Substitutions in a minibinder against a carrier domain-containing protein

The starting design was a 94-residue minibinder that laid two helices and an N-terminal loop against a carrier domain-containing protein from Pseudomonadota. All structures here were computed rather than measured, as was every judgment that a change strengthened, weakened or preserved binding.

Target, possibly one domain of the protein: MNETIRDLLAKFGALPVTMDQIADDADLYAAGLSSFASVQLMLGIEDAFDIEFPDNLLNRKSFASIVAIEKTVGMILDSRKVA

Starting design: SPLPGETPEERRERRMARALLILRAMKNHIKRMLREVREEFRSGEISRREARRKIRAIKERDREVLGMLRRRARNIDNEEIKRLIEEVEELLNQ

Predicted complex (target, then binder):
């Protein structure tokens, strides 16, 4: 999961630093993630993990760090388990 | 994939509203980015080669994003979505 998110962040995040300079808990918006870049990143994440973000998880907290993204993606994947 | 408790109609409406919002933002963003590169070149801040490189990078990234939106909109029969996709595509192929 982490490597995939870092690859997507490198492709869509438009950040002024390399991915090895970003800690898992680093604030991505403080690192330069723009609002539009976060939308592009969201689309890439949906494609890579075959998920759709619910509206209530499309917020700044969900994209605030790599850890936050991993947590949110994990929540969506867990919500798809068939009873 | 549907969200918990979401009907097929609710899913289509959510996907349509989101696609419209993203496509409108994408069109305006691409226009702004291209205009900014042209201004940097006109002002002498960057060379013609640098400007071409920046424009190519913008177009390559956003062609991939448009591809993702086309796939998401494949089963959405909406005239505004079709028009916006065509408009964005034209911007990327100038």
């Amino acid at each position: 999961m982490n490597e995939t998110i870092r690859d997507l962040l490198a492709k869509f995040g438009a950040l002024p630093v390399t991915m090895d300079q970003i800690a898992d808990d680093a604030d991505l918006y403080a690192a330069g993630l723009s609002s539009f870049a976060s939308v592009q990143l969201m689309l890439g994440i949906e494609d890579a993990f075959d998920i759709e973000f619910p509206d209530n998880l499309l917020n700044r907290k969900s994209f605030a760090s790599i850890v936050a993204i991993e947590k949110t993606v994990g929540m969506i994947l867990d919500s798809r388990k068939v009873a | 994939s549907p969200l918990p408790g979401e009907t097929p109609e609710e899913r289509r409406e959510r996907r349509m509203a989101r696609a419209l919002l993203i496509l409108r933002a994408m069109k305006n963003h691409i226009k702004r980015m291209l205009r900014e590169v042209r201004e940097e070149f006109r002002s002498g801040e960057i060379s013609r080669r640098e400007a071409r490189r920046k424009i190519r990078a913008i177009k390559e990234r956003d062609r991939e994003v448009l591809g993702m939106l086309r796939r998401r909109a494949r089963n959405i029969d909406n005239e505004e979505i079709k028009r916006l996709i065509e408009e964005v595509e034209e911007l990327l192929n100038q």

Binder residues I22, M26 and H29 on the first helix, with V65, M68 and L69 on the second, covered a largely nonpolar target surface around F12, F36, V39 and L43. Alongside it, the binder's R11, R14, R15, R18, R71 and R72 paired with an acidic stretch comprising target E46, D47, E52 and D55. Each candidate was made from, and compared with, the best design so far, called the template.

1. The substitution R18F replaced a first-helix arginine that formed salt bridges with target E46 and D55, hydrogen bonded to the backbone of target F53 and lay against target L58. The candidate was predicted to bind far worse and could not be placed reliably on the target. A phenyl ring offers neither charge nor hydrogen bond donors, so it probably suited this acidic site poorly.

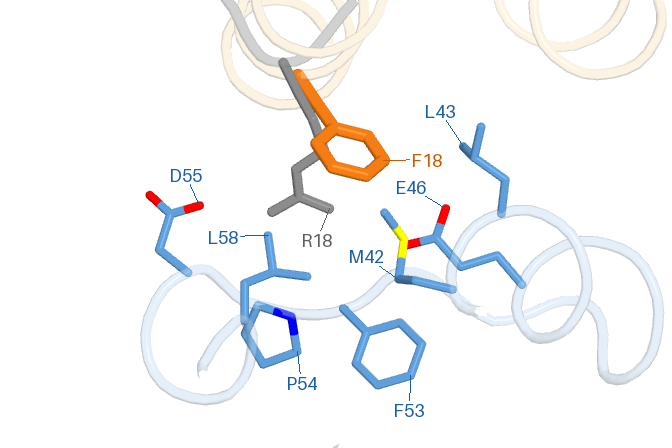
R18F near target E46, F53, D55 and L58, with the old side chain gray, the new one orange and target residues blue. Dashes in these pictures mark polar contacts in a single prediction; some don't hold up in repeat predictions, and the text doesn't count them.

2. R18H put histidine in place of the same arginine, which spanned target E46 and D55. Predicted affinity fell sharply. Of the arginine's partners, histidine kept only D55, through a hydrogen bond, while binder S1 gained a bond to target R80. Being shorter and mostly neutral, histidine presumably could not bridge the acids.

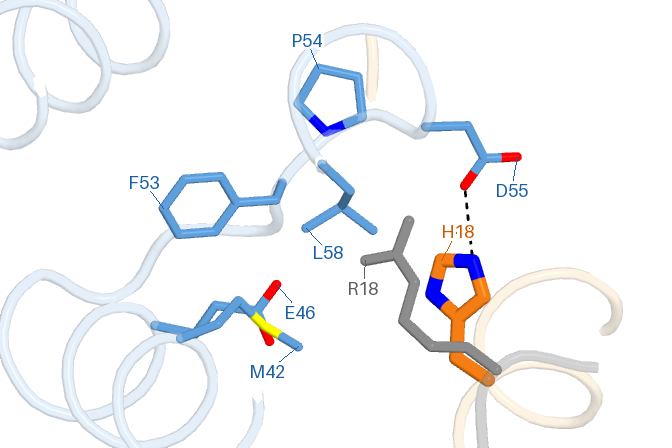
R18H beside target E46, F53, D55 and L58.

3. S1V, L3M and D62L came together. In the binder's loop, the S1 backbone had bonded to target E52 and L3 had rested on target P54; on the second helix, D62 had hydrogen bonded to target Q40. The candidate ranked far lower. No dependable binding arrangement emerged, and although leucine cannot make the bond to Q40, the loss could not be assigned to any one substitution.

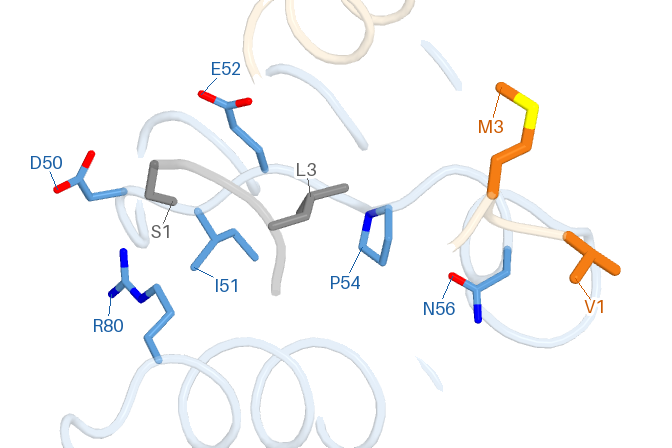
S1V and L3M, overlaid on the template's pose, near target E52, P54 and R80.

4. R11H changed a first-helix arginine that formed a salt bridge with E52, in a target loop. It was computed to be unfavorable. Histidine still hydrogen bonded to E52, which suggests that the positive charge mattered beyond simply reaching the carboxylate.

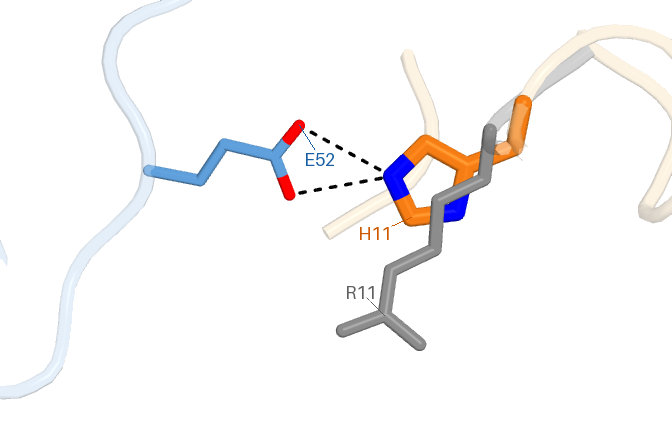
R11H opposite target E52.

5. This candidate combined S1T, R14K and R18V. The S1 backbone and R14 side chain had both engaged target E52, while R18 had held target E46, F53, D55 and L58. It was predicted to bind much worse, and its placement was uncertain. Losing R18 was a plausible cause, given candidates 1 and 2, but the other substitutions may have contributed.

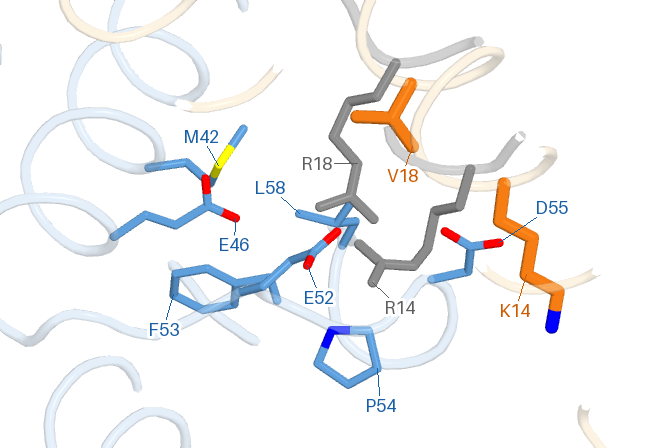
R18V and R14K with target E46, E52, F53 and D55.

6. L69R introduced a charge on the second helix, where leucine had packed against target L43. Predicted affinity fell steeply, and there was no trustworthy pose to inspect. The likely difficulty was the cost of stripping water from a charged group to set it against a hydrocarbon side chain.

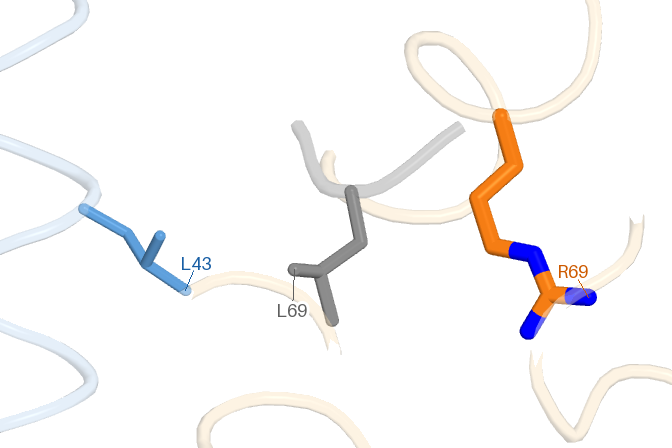
L69R, overlaid on the template's pose, beside target L43.

7. P4V, R15K and M68L altered a loop proline that grazed target S79, an arginine paired with target E52, and a methionine lying across target F12, L43, G44 and D47. The candidate ranked lower. K15 touched E52 without a salt bridge, L68 no longer reached G44, V4 made no lasting contact, and binder L3 left target P54. Any of these small losses could have been responsible.

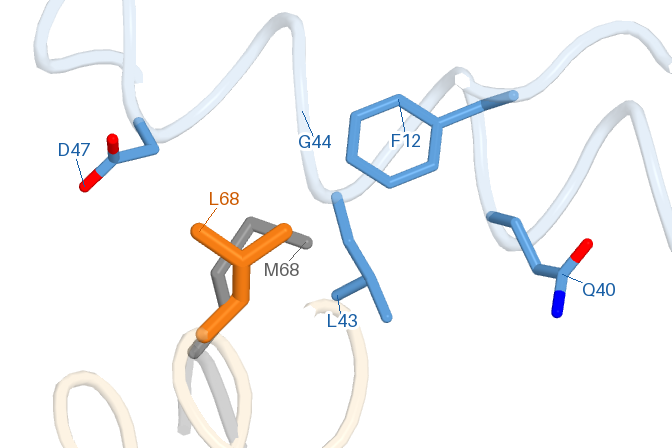
M68L among target F12, L43, G44 and D47.

8. R15I, H29Y and M33E all lay on the first helix. R15 had paired with target E52, H29 had leaned on target F36, and M33 had no consistent partner. The candidate was predicted to bind better and became the template. Y29 stayed on F36, neither I15 nor E33 held a steady contact, and binder R61 now packed against and hydrogen bonded to target Q40. Binder E6 also came near the like-charged E52. A larger aromatic ring on F36 may have helped, though its effect was not isolated; in this combination, at least, the R15 salt bridge was dispensable.

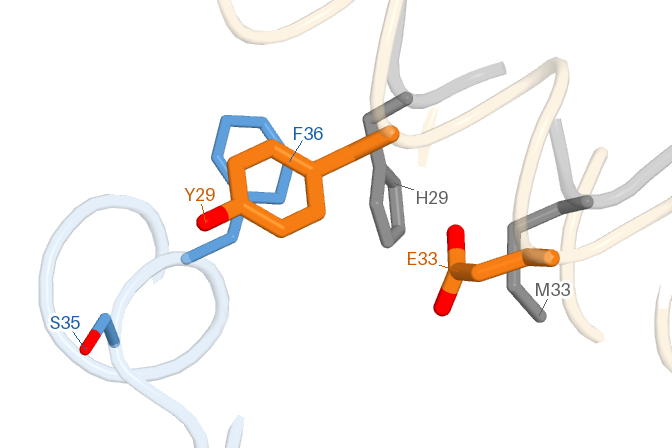
H29Y and M33E near target S35 and F36.

9. R11H was tried again on the new template, where R11 still formed its salt bridge with target E52. It was computed to be strongly unfavorable. Histidine hydrogen bonded to and packed against E52, and binder E6 no longer sat near that acid. The penalty exceeded that in candidate 4, perhaps because, with R15 gone, less positive charge remained around E52.

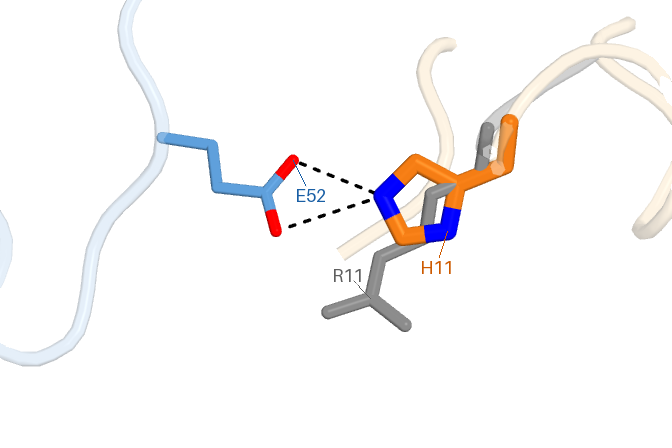
R11H and its target neighbor E52.

10. R18K kept the positive charge at the position that engaged target E46, F53, D55 and L58. The candidate ranked far lower. Lysine retained the E46 salt bridge and the bond to the F53 backbone but lost D55 and L58. Charge alone seemed insufficient: arginine's longer reach and broad guanidinium group probably let it serve all these partners at once.

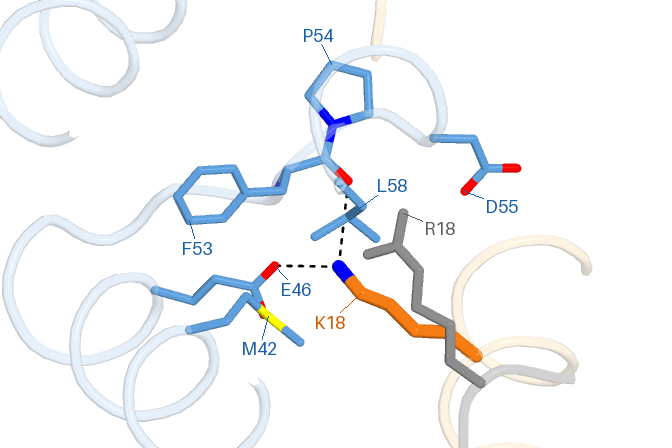
R18K with target E46, F53, D55 and L58.

11. R61I replaced a second-helix arginine that touched target F12 and Q40 and hydrogen bonded to the latter. Predicted affinity was essentially unchanged, and the template was retained. Isoleucine kept only the F12 contact, and binder E64 stopped packing against target K11. The bond from R61 to Q40 apparently contributed little.

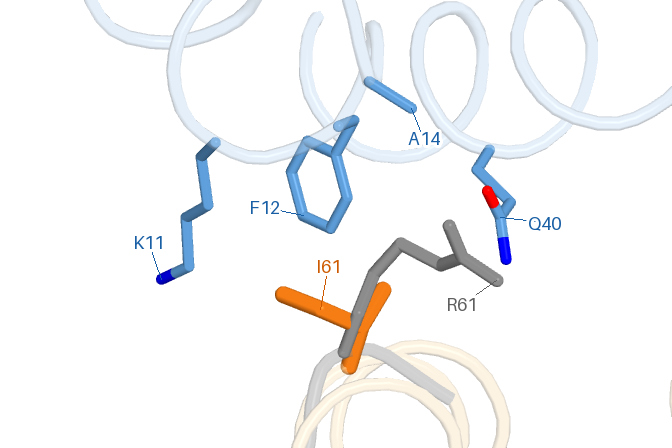
R61I near target K11, F12 and Q40.

12. S1E, E64S and L69M were made together. S1 had hydrogen bonded with target D50, E52 and R80; E64 had lain against target K11 and F12, forming a salt bridge with the lysine; and L69 had contacted target L43. The candidate was predicted to bind far worse and gave no reliable complex. Placing an acid near D50 and E52, removing the salt bridge and disturbing the packing at L43 were all possible causes.

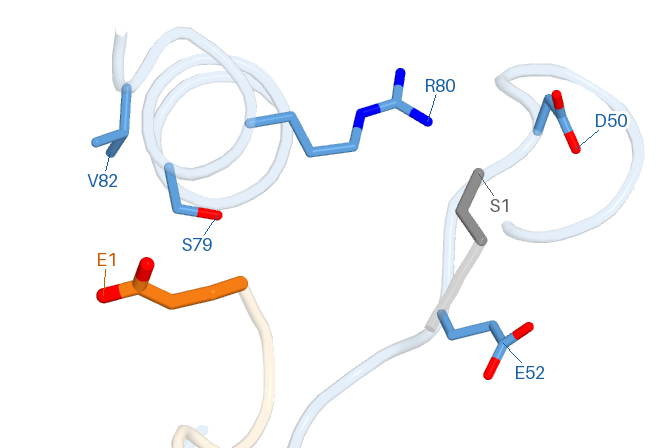
S1E, overlaid on the template's pose, near target D50, E52 and R80.

13. P2Y exchanged a loop proline that only brushed target E52 for tyrosine. Predicted affinity fell. The tyrosine found no stable partner, and binder E6 moved away from E52. These contacts did not explain the result, although proline's rigidity may have helped to shape the loop.

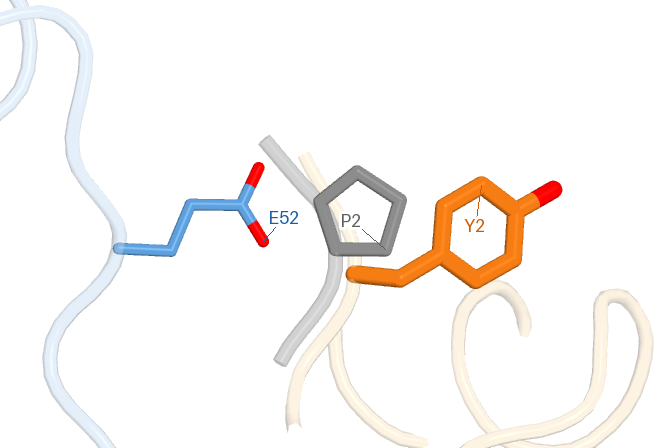
P2Y with target E52.

14. A25G removed a first-helix methyl group that rested on target F36. The candidate ranked higher, and G25 was carried forward. Glycine made only glancing contact with F36, while binder R61 let go of target Q40 and binder E64 lost its packing on target K11. The contacts offered no explanation for the gain, and glycine usually makes a helix less stable.

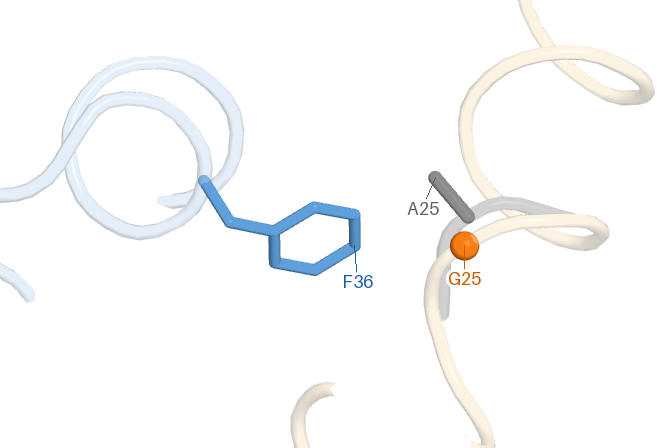
A25G beside target F36.

15. M26Q put an amide of similar length in place of the methionine lying on target F36. It was computed to be highly unfavorable. Glutamine still touched F36; elsewhere, binder R61 regained its bond to target Q40, binder E64 packed against target K11 and F12, and binder R18 lost target L58. The aromatic ring probably needed a nonpolar partner here, and the added contacts did not compensate.

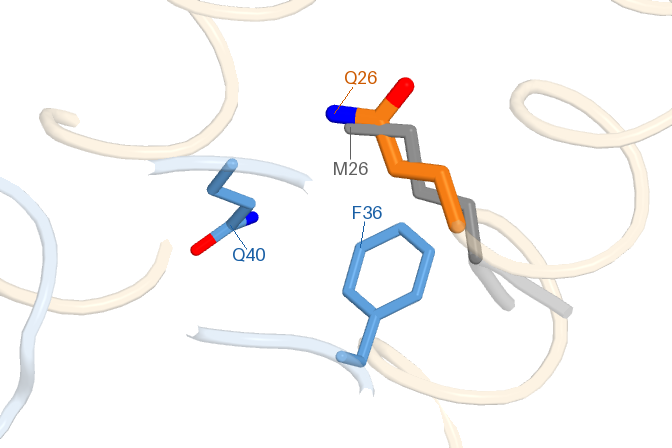
M26Q near target F36 and Q40.

16. Y29I replaced the tyrosine that covered target F36 and Q40. The candidate was predicted to bind much worse. Isoleucine reached only F36, binder I22 lost contact with that ring, and binder E64 gained packing on target F12. A broad aromatic side chain seemed to fit here better than a short, branched one.

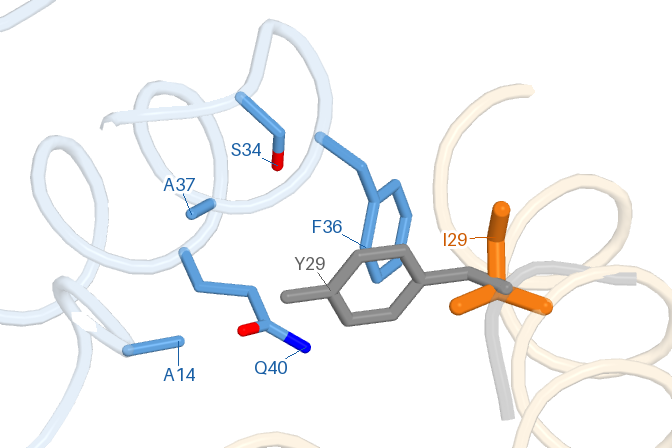
Y29I with target F36, A37 and Q40.

17. L3Y enlarged the loop residue that sat against target E52 and P54. The candidate ranked about level with the template and was not kept. Tyrosine stayed on P54 and bonded to the backbone of target D55, and binder P2 settled against E52 and P54, but binder S1 lost its backbone bond to E52. The loop appeared to have traded contacts of similar worth.

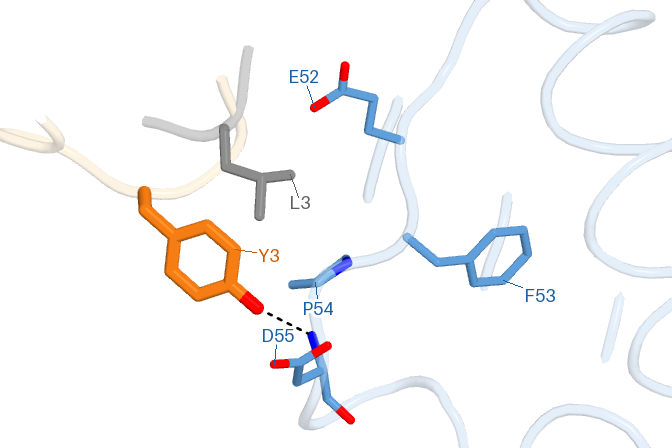
L3Y alongside target E52, F53, P54 and D55.

18. D62E added a methylene to the second-helix acid that hydrogen bonded to target Q40. Predicted affinity rose, and this candidate became the template. Glutamate kept the bond to Q40, while binder I22 lost its contact with target F36. With no new partner to account for the gain, one possibility is that the longer side chain made the bond with less strain.

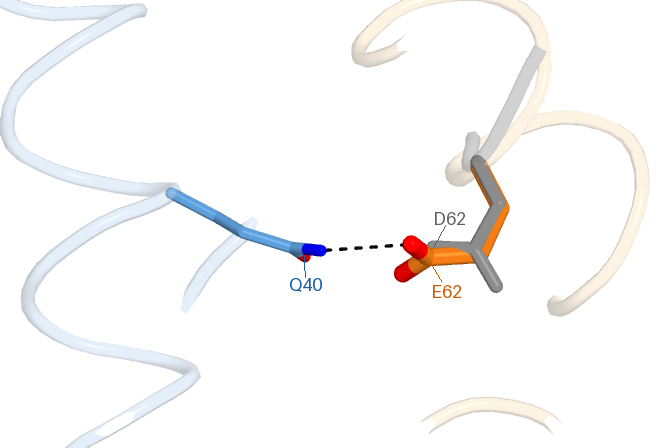
D62E opposite target Q40.

19. G25L placed a bulky side chain where glycine had scarcely met target F36. Predicted binding stayed about the same, so the template kept G25. Leucine packed against F36, as binder I22 again did, and binder E64 regained its packing on target K11. Since glycine had outranked alanine yet roughly tied with leucine, side-chain size gave no simple rule here.

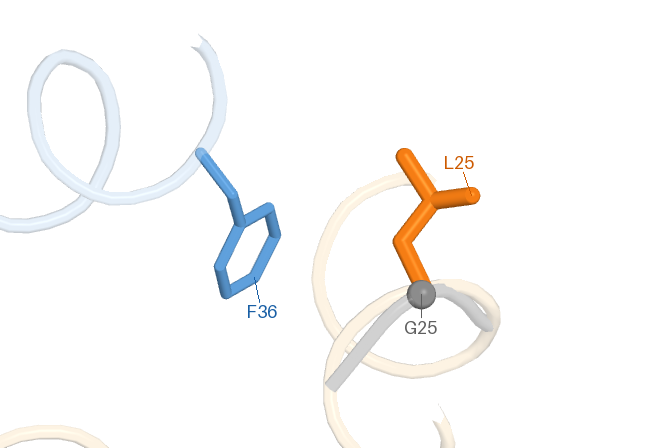
G25L next to target F36.

The best design overall was candidate 18, carrying R15I, A25G, H29Y, M33E and D62E. It ranked far higher than the starting design, and its interface was predicted with confidence.

Final design: SPLPGETPEERRERIMARALLILRGMKNYIKRELREVREEFRSGEISRREARRKIRAIKEREREVLGMLRRRARNIDNEEIKRLIEEVEELLNQ

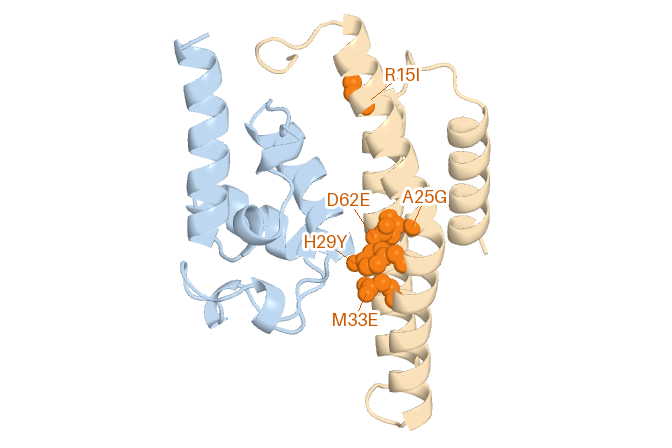
The final complex, with the target pale blue, the binder pale orange and the side chains that differ from the start shown as orange spheres.

Against this target, the predictions favored arginines facing the acidic stretch. Binder R18, bridging target E46 and D55 while bonding to the F53 backbone, tolerated none of the replacements tried, even lysine. Binder R11 was preferred over histidine at target E52. Binder R14 also paired with E52, and binder R71 and R72 with target D47, the latter reaching E46 too, though none of these was tested alone.

On the nonpolar surface, the predictions favored methionine at binder position 26 and tyrosine at 29 against target F36, and leucine at 69 against target L43, with binder I22, V65 and M68 completing the cover. Among the nearby polar contacts, glutamate at 62 outranked aspartate opposite target Q40, and binder E64 kept its salt bridge to target K11. Binder positions 3, 25 and 61 allowed some variety. The changes to avoid were replacing R11 or R18, putting polar or charged side chains at 26 or 69, giving up the ring at 29, and exchanging the loop's P2 for tyrosine.